Editing a nanobody against a nucleotidyl transferase domain

The target was a polymerase nucleotidyl transferase domain-containing protein from unclassified Bacillota: MGFRMPRAREREKMLDAALQRFLSGVVSTDVEQVIHFGSHAAGSVNSSSDIDLIVIRPTSLPFVHRADDLVDLFPPGTPVDLLVYTPEEWSHLSANRGFHKQAREEGRVIYDARRRGRASVAEPGGA

The starting nanobody, numbered sequentially along the chain: QVKLEESGGGLVQAGRSLRLSCAASEHTSSFSWMGWFRQAPGKERESVAVIIRFGGSTSYADSVKGRFTISRDNAKKTLYLQMNSLKPEDTAVYYCAARRFVSSSPPSWGQGTQVTVSS

Here is the predicted structure of the unmutated complex.
Amino acid sequence: MGFRMPRAREREKMLDAALQRFLSGVVSTDVEQVIHFGSHAAGSVNSSSDIDLIVIRPTSLPFVHRADDLVDLFPPGTPVDLLVYTPEEWSHLSANRGFHKQAREEGRVIYDARRRGRASVAEPGGA
Amino acid sequence: QVKLEESGGGLVQAGRSLRLSCAASEHTSSFSWMGWFRQAPGKERESVAVIIRFGGSTSYADSVKGRFTISRDNAKKTLYLQMNSLKPEDTAVYYCAARRFVSSSPPSWGQGTQVTVSS
Repeated sequence: MGFRMPRAREREKMLDAALQRFLSGVVSTDVEQVIHFGSHAAGSVNSSSDIDLIVIRPTSLPFVHRADDLVDLFPPGTPVDLLVYTPEEWSHLSANRGFHKQAREEGRVIYDARRRGRASVAEPGGA
Repeated sequence: QVKLEESGGGLVQAGRSLRLSCAASEHTSSFSWMGWFRQAPGKERESVAVIIRFGGSTSYADSVKGRFTISRDNAKKTLYLQMNSLKPEDTAVYYCAARRFVSSSPPSWGQGTQVTVSS
């Protein structure tokens, strides 16, 4: 997009930095995968864009609390939408053609604990 | 800070219905999720129903599936819980909760509304 406003560039830089801080912190957690989607992942950031993440972790916490320790890995005030699922829940959601299909087609696996120690994560998340 | 206010609770006979409302200070599209939770005396607070921002996916506690329906109205900034076929075991204080998609924001909670189901 050749018509981004100056504030969109500033916001994209802020979101990029915040995401990198988050990814540096998740290596010390039980997080198995992070999937990045939405306008930030697509490179179409505007002045109101957010970081959109799906996080997969083997937690026994109720849904309302699953993100509590993870949100602190971002700088305070970071505009982030963080949805946390267990691997089992995500497997069932990924079988749903609606939400799963869009997230898999548009999303990118940007962290995978099983592949972290290898050269690179070559495969995008799922389909 | 997000403000949430529940209404619609009361005393109702088993088998009857109630509709709970939760008025939010922001449009419902501002939240990663909104949900209803309940706490009976001497028990831990439990999830009843949750609706997620993306796709509007819903989830329910097994004990309420088929009887309760969560919904929202973005323009009215309101979350609803339609509770049909109420049972005495549904007696609890019902709470609305939501989390904004801004980091370091904890979930916001309403003050709760009492639902009492008599047999």

No experiments stand behind the structures or binding outcomes here; all are computed predictions.

According to the prediction, the W33I+V50F variant bound the target worse than the parent sequence. The binder's W33, in CDR1, had rested against the target's helical F63 and V64, while V50, in CDR2, also touched F63. The variant could not be placed reliably. Shrinking one side chain and enlarging the other may have spoiled the fit to this hydrophobic patch.

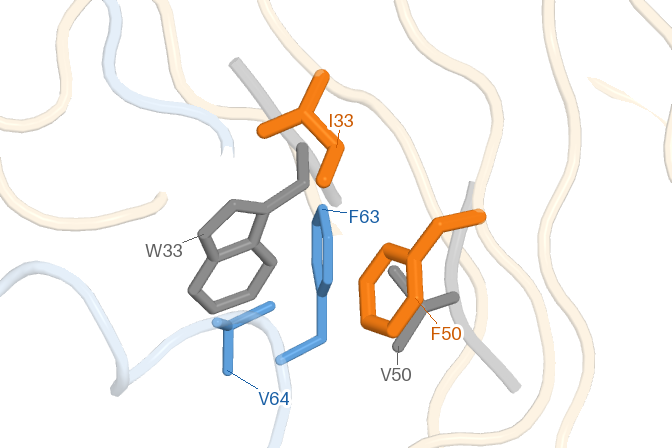
W33I+V50F beside target F63 and V64, with old side chains in gray, new ones in orange and target residues in blue. Throughout, dashed lines are the polar contacts of just the one model drawn; only those that persist from model to model count as bonds in the text.

The predicted effect of I52L+S104R on affinity was detrimental. The binder's I52, in CDR2, had leaned on target F63 and L83, and S104, in CDR3, on target P76. No dependable pose emerged, so either leucine's different branching or arginine's bulk and charge could have been responsible.

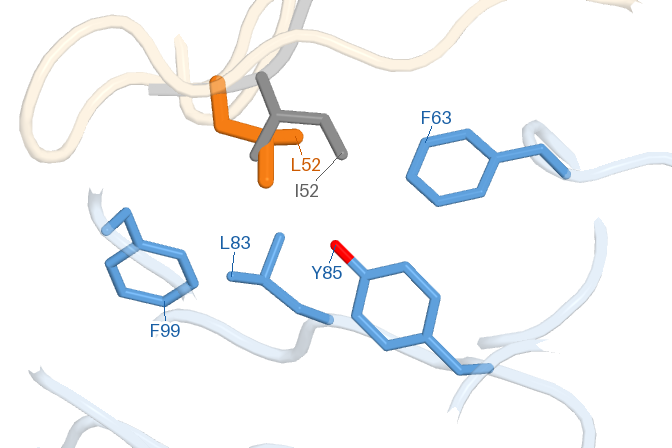
I52L with target F63, L83, Y85 and F99.

The sequence containing R53N+F54Y bound more loosely in the prediction. In the binder's CDR2, R53 had formed salt bridges with target D52 and D81, and F54 had lain against those residues and target F37 and F99. The new pose was uncertain, but neutral asparagine cannot replace arginine's charge beside two aspartates.

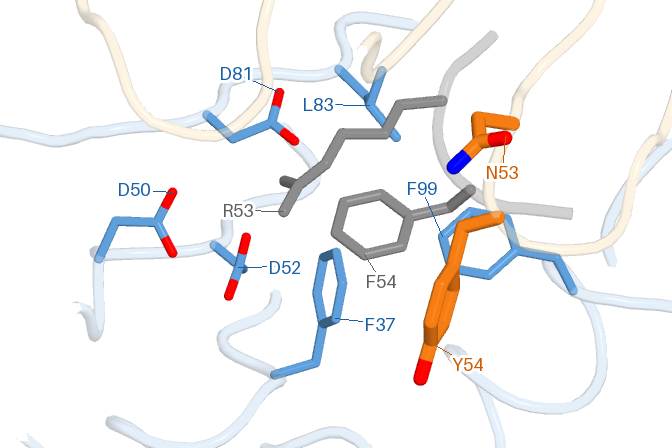
R53N+F54Y with target F37, D50, D52 and D81.

Swapping in F54Y alone was predicted to leave the nanobody a stronger binder. The tyrosine stayed against target F37 and D52 and added hydrogen bonds to target D50 and D52. Its hydroxyl probably suited a site where aromatic and acidic residues meet, which also pointed to R53N as the previous variant's liability. F54Y joined the parent sequence.

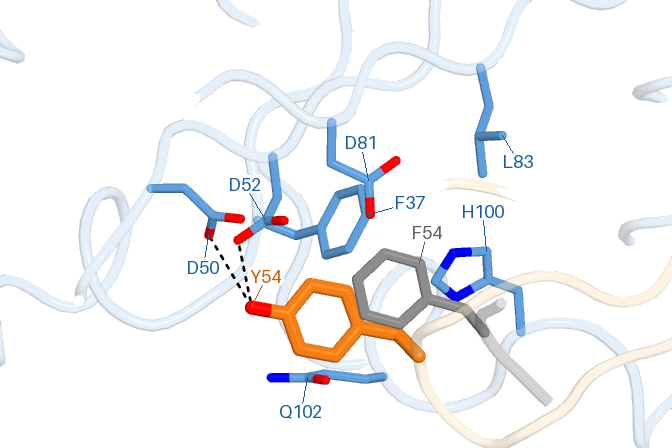
F54Y with target F37, D50, D52 and D81.

Given R99N, the nanobody was expected to bind far worse. The binder's R99, in CDR3, had made a salt bridge with D68 on a target helix, and without it no convincing pose was found. Asparagine is shorter and uncharged, so this ion pair was likely an important anchor.

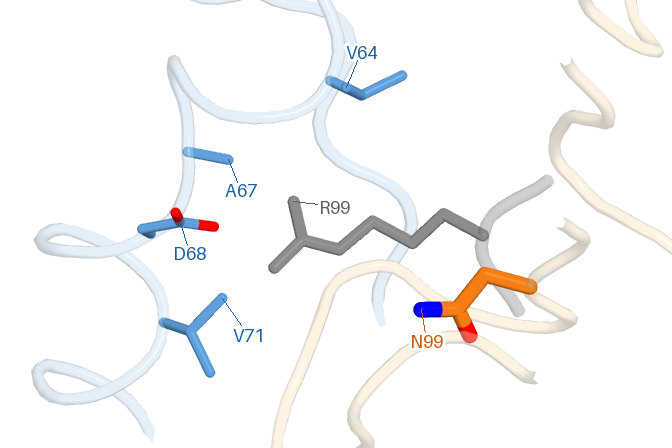
R99N with target V64, A67, D68 and V71.

The call for Y54F+F101Y was that predicted binding went down. Restoring phenylalanine at binder position 54 removed the hydrogen bonds to target D50 and D52. In CDR3, Y101 kept the backbone hydrogen bond to target V80 and touched more of the nearby surface. Losing the hydroxyl at 54 could account for the drop, leaving the effect of Y101 unknown.

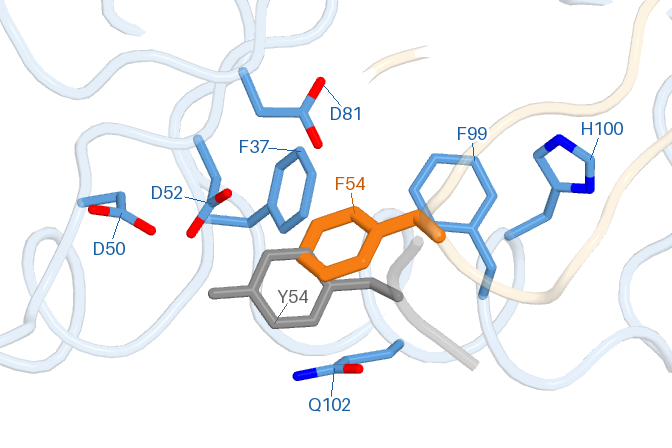
Y54F with target F37, D50, D52 and F99.

The W33Y variant was predicted to bind worse than the parent sequence. The binder's tryptophan had spanned target F63, V64 and L83, whereas tyrosine reached only V64. Other residues picked up contacts, but the salt bridges from binder R53 to target D50 and binder R99 to target D68 disappeared. Tryptophan's broad ring system probably helped seat the whole interface.

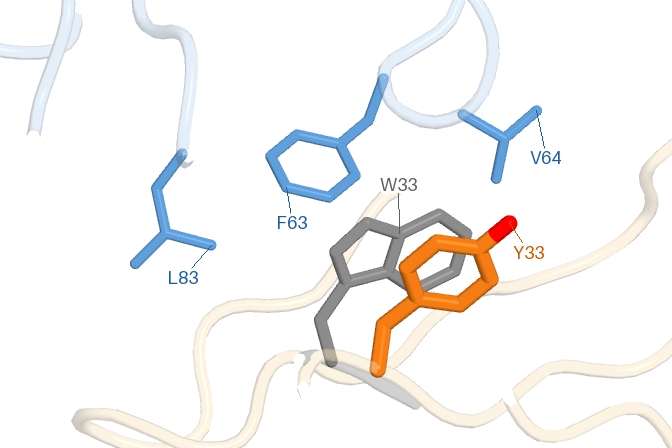
W33Y with target F63, V64 and L83.

The computed effect of R53N+S103R on affinity was strongly detrimental. The binder's R53 had paired with target D50, D52 and D81, and S103, in CDR3, had hydrogen bonded to the target backbone at P75, G77 and T78. The variant had no trustworthy pose. Removing a charge from the acidic cluster and crowding the target's loop were both plausible causes.

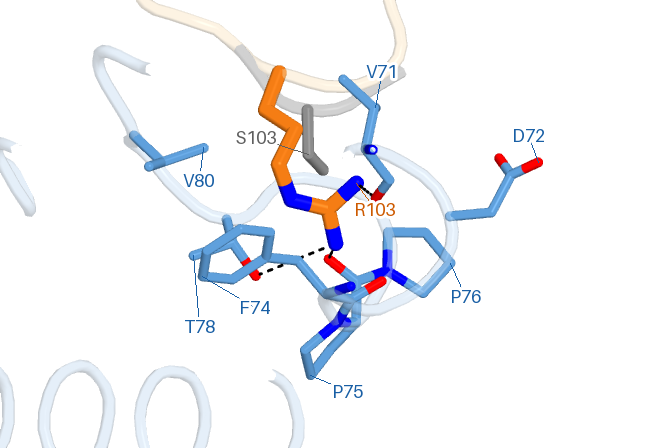
S103R with target F74, P75, P76 and T78.

The sequence containing G56D+F101I was modelled as binding more tightly. Binder position 56, in CDR2, made no lasting target contact before or after. Like the phenylalanine, I101 touched target D81 and bonded to the backbone of V80, while binder S103 gained contact with target F74 and Y54 lost its packing against target D52. Isoleucine favors extended backbones, which might suit pairing with a target strand, but the contacts did not clearly explain the gain. Both edits were carried forward, with neither credited alone.

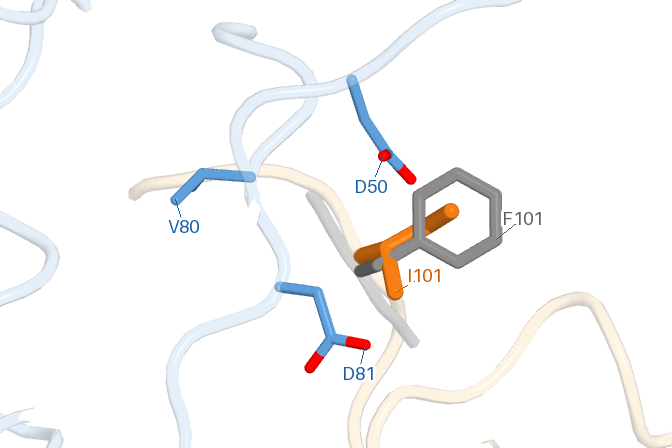
F101I with target D50, V80 and D81.

Swapping in S32N left a weaker binder in the prediction. The binder's S32, in CDR1, had hydrogen bonded to target D81. Asparagine kept that bond and also pressed against D81, so no lost contact explained the result. The site may simply have had little spare room.

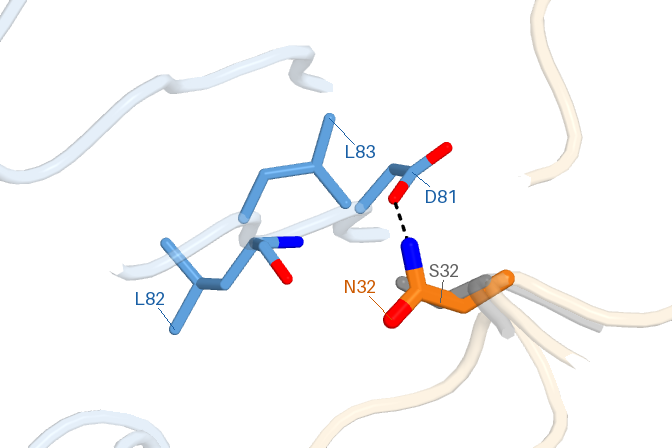
S32N with target D81, L82 and L83.

With S104P, the nanobody was expected to bind about as well as the parent sequence. The binder's S104 had by now been hydrogen bonding to target D72, and proline instead nestled against target V71 and V80. Next door, binder S103 lost its contacts with target F74 and P75 and its packing against T78. The gains and losses may have cancelled, and the edit was not kept.

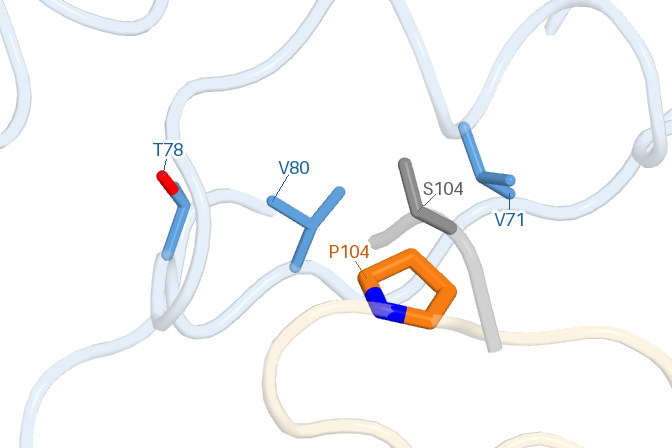
S104P with target V71, T78 and V80, the old binder overlaid on the new pose.

For I52H, the call was lower predicted binding. The binder's isoleucine had sat against target L83 and F99. Histidine touched L83 and F63 instead, leaving target F99 to binder S57. This reshuffling did not clearly explain the drop, though a polar ring may have been a poor match for such greasy neighbors.

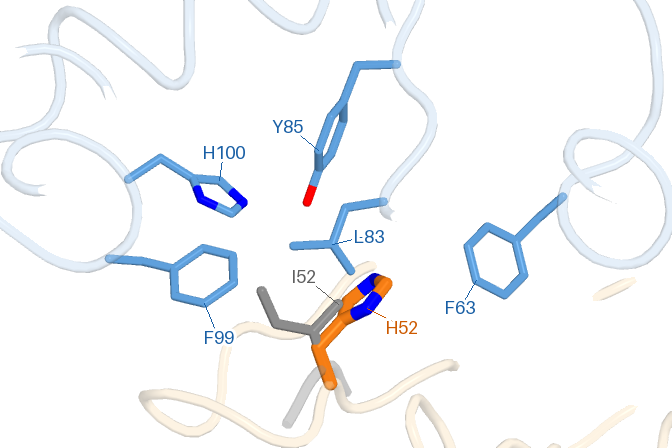
I52H with target F63, L83 and F99.

According to the prediction, the I101F+S104K variant bound worse than the parent sequence. The binder's F101 retained the backbone bond to target V80 and added contacts, but K104 lost serine's bond to target D72 and found no stable partner. Between them, binder V102 and S103 let go of target G77, F74 and P75. Either larger side chain could have eased CDR3 off the target's loop.

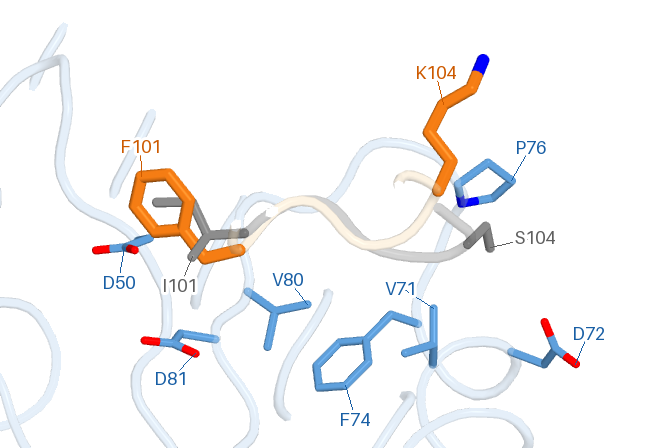
I101F+S104K with target D72, F74, V80 and D81.

The expected effect of S103H+S104K on affinity was severely detrimental. The binder's S103 had been knitted into the target loop from F74 to T78, whereas histidine made no persistent contact. K104 traded target D72 for V71 and the backbone of F74, but binder I101 lost its backbone bond to target V80, and V102 left target G77. The ring at 103 was probably too big, although the lysine may have contributed.

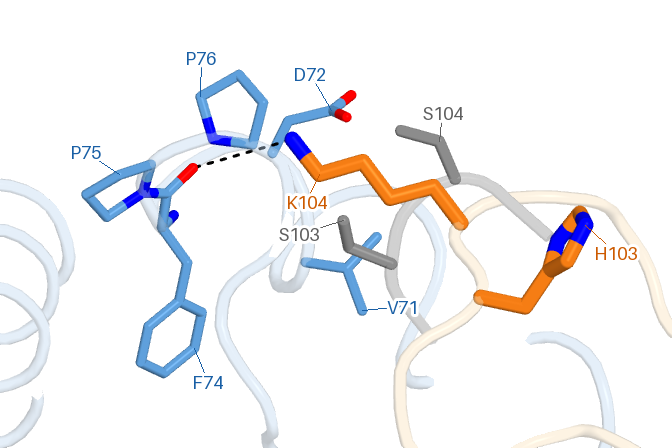
S103H+S104K with target V71, D72, F74 and P75, the old binder overlaid on the new pose.

The sequence containing V102S bound more tightly in the model. In the binder's CDR3, valine had rested on target G77. Serine took over the backbone hydrogen bond to target V80 from binder I101, and S103 gained contact with target V71. Because that bond used main-chain atoms, the benefit probably came from a smaller residue letting the loop settle differently. V102S entered the parent sequence.

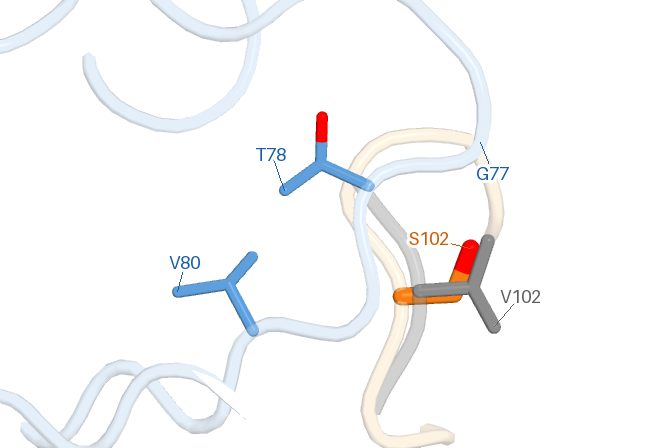
V102S with target G77, T78 and V80.

Swapping in S32Q+S102H was predicted to leave a much weaker binder. The binder's Q32 exchanged serine's hydrogen bond to target D81 for one to the backbone of L82. H102 bonded to target D50 and D81 but gave up the backbone pairing with V80, and binder Y54 and I101 also shed contacts. Either bulkier residue could have displaced the loops, apparently costing more than the new bonds returned.

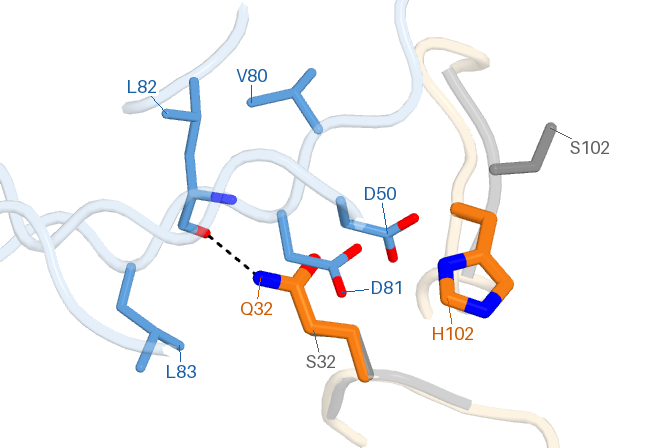
S32Q+S102H with target D50, V80, D81 and L82, the old binder overlaid on the new pose.

The best design overall carried F54Y+G56D+F101I+V102S. It was predicted to bind far better than the start, with moderate confidence in the modelled interface: QVKLEESGGGLVQAGRSLRLSCAASEHTSSFSWMGWFRQAPGKERESVAVIIRYGDSTSYADSVKGRFTISRDNAKKTLYLQMNSLKPEDTAVYYCAARRISSSSPPSWGQGTQVTVSS

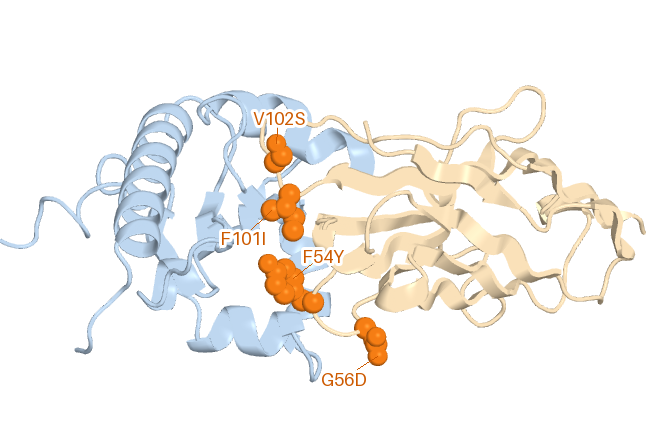
The final complex, with the target in pale blue, the binder in pale orange and the side chains changed from the start as orange spheres.

Against this target, the predictions favored a binder that covered the hydrophobic patch of F63, V64, L83 and F99, using tryptophan at binder position 33 and isoleucine at 52, supported by binder V50. The target's acidic residues called for charge and hydrogen bonds: binder R53 facing D50, D52 and D81, binder Y54 offering a hydroxyl to the same cluster, binder S32 at D81, and binder R99 opposite D68.

Along the target's stretch from F74 to V80, the predictions favored backbone pairing through small serines at binder positions 102 and 103. Binder I101 and D56 helped as a pair, and position 104 tolerated proline. The changes to avoid were neutralizing either arginine, shrinking W33, making position 52 polar and enlarging S32. Variants with bulky, polar or charged side chains at 102 to 104 also fared worse in the predictions, though each carried a second edit.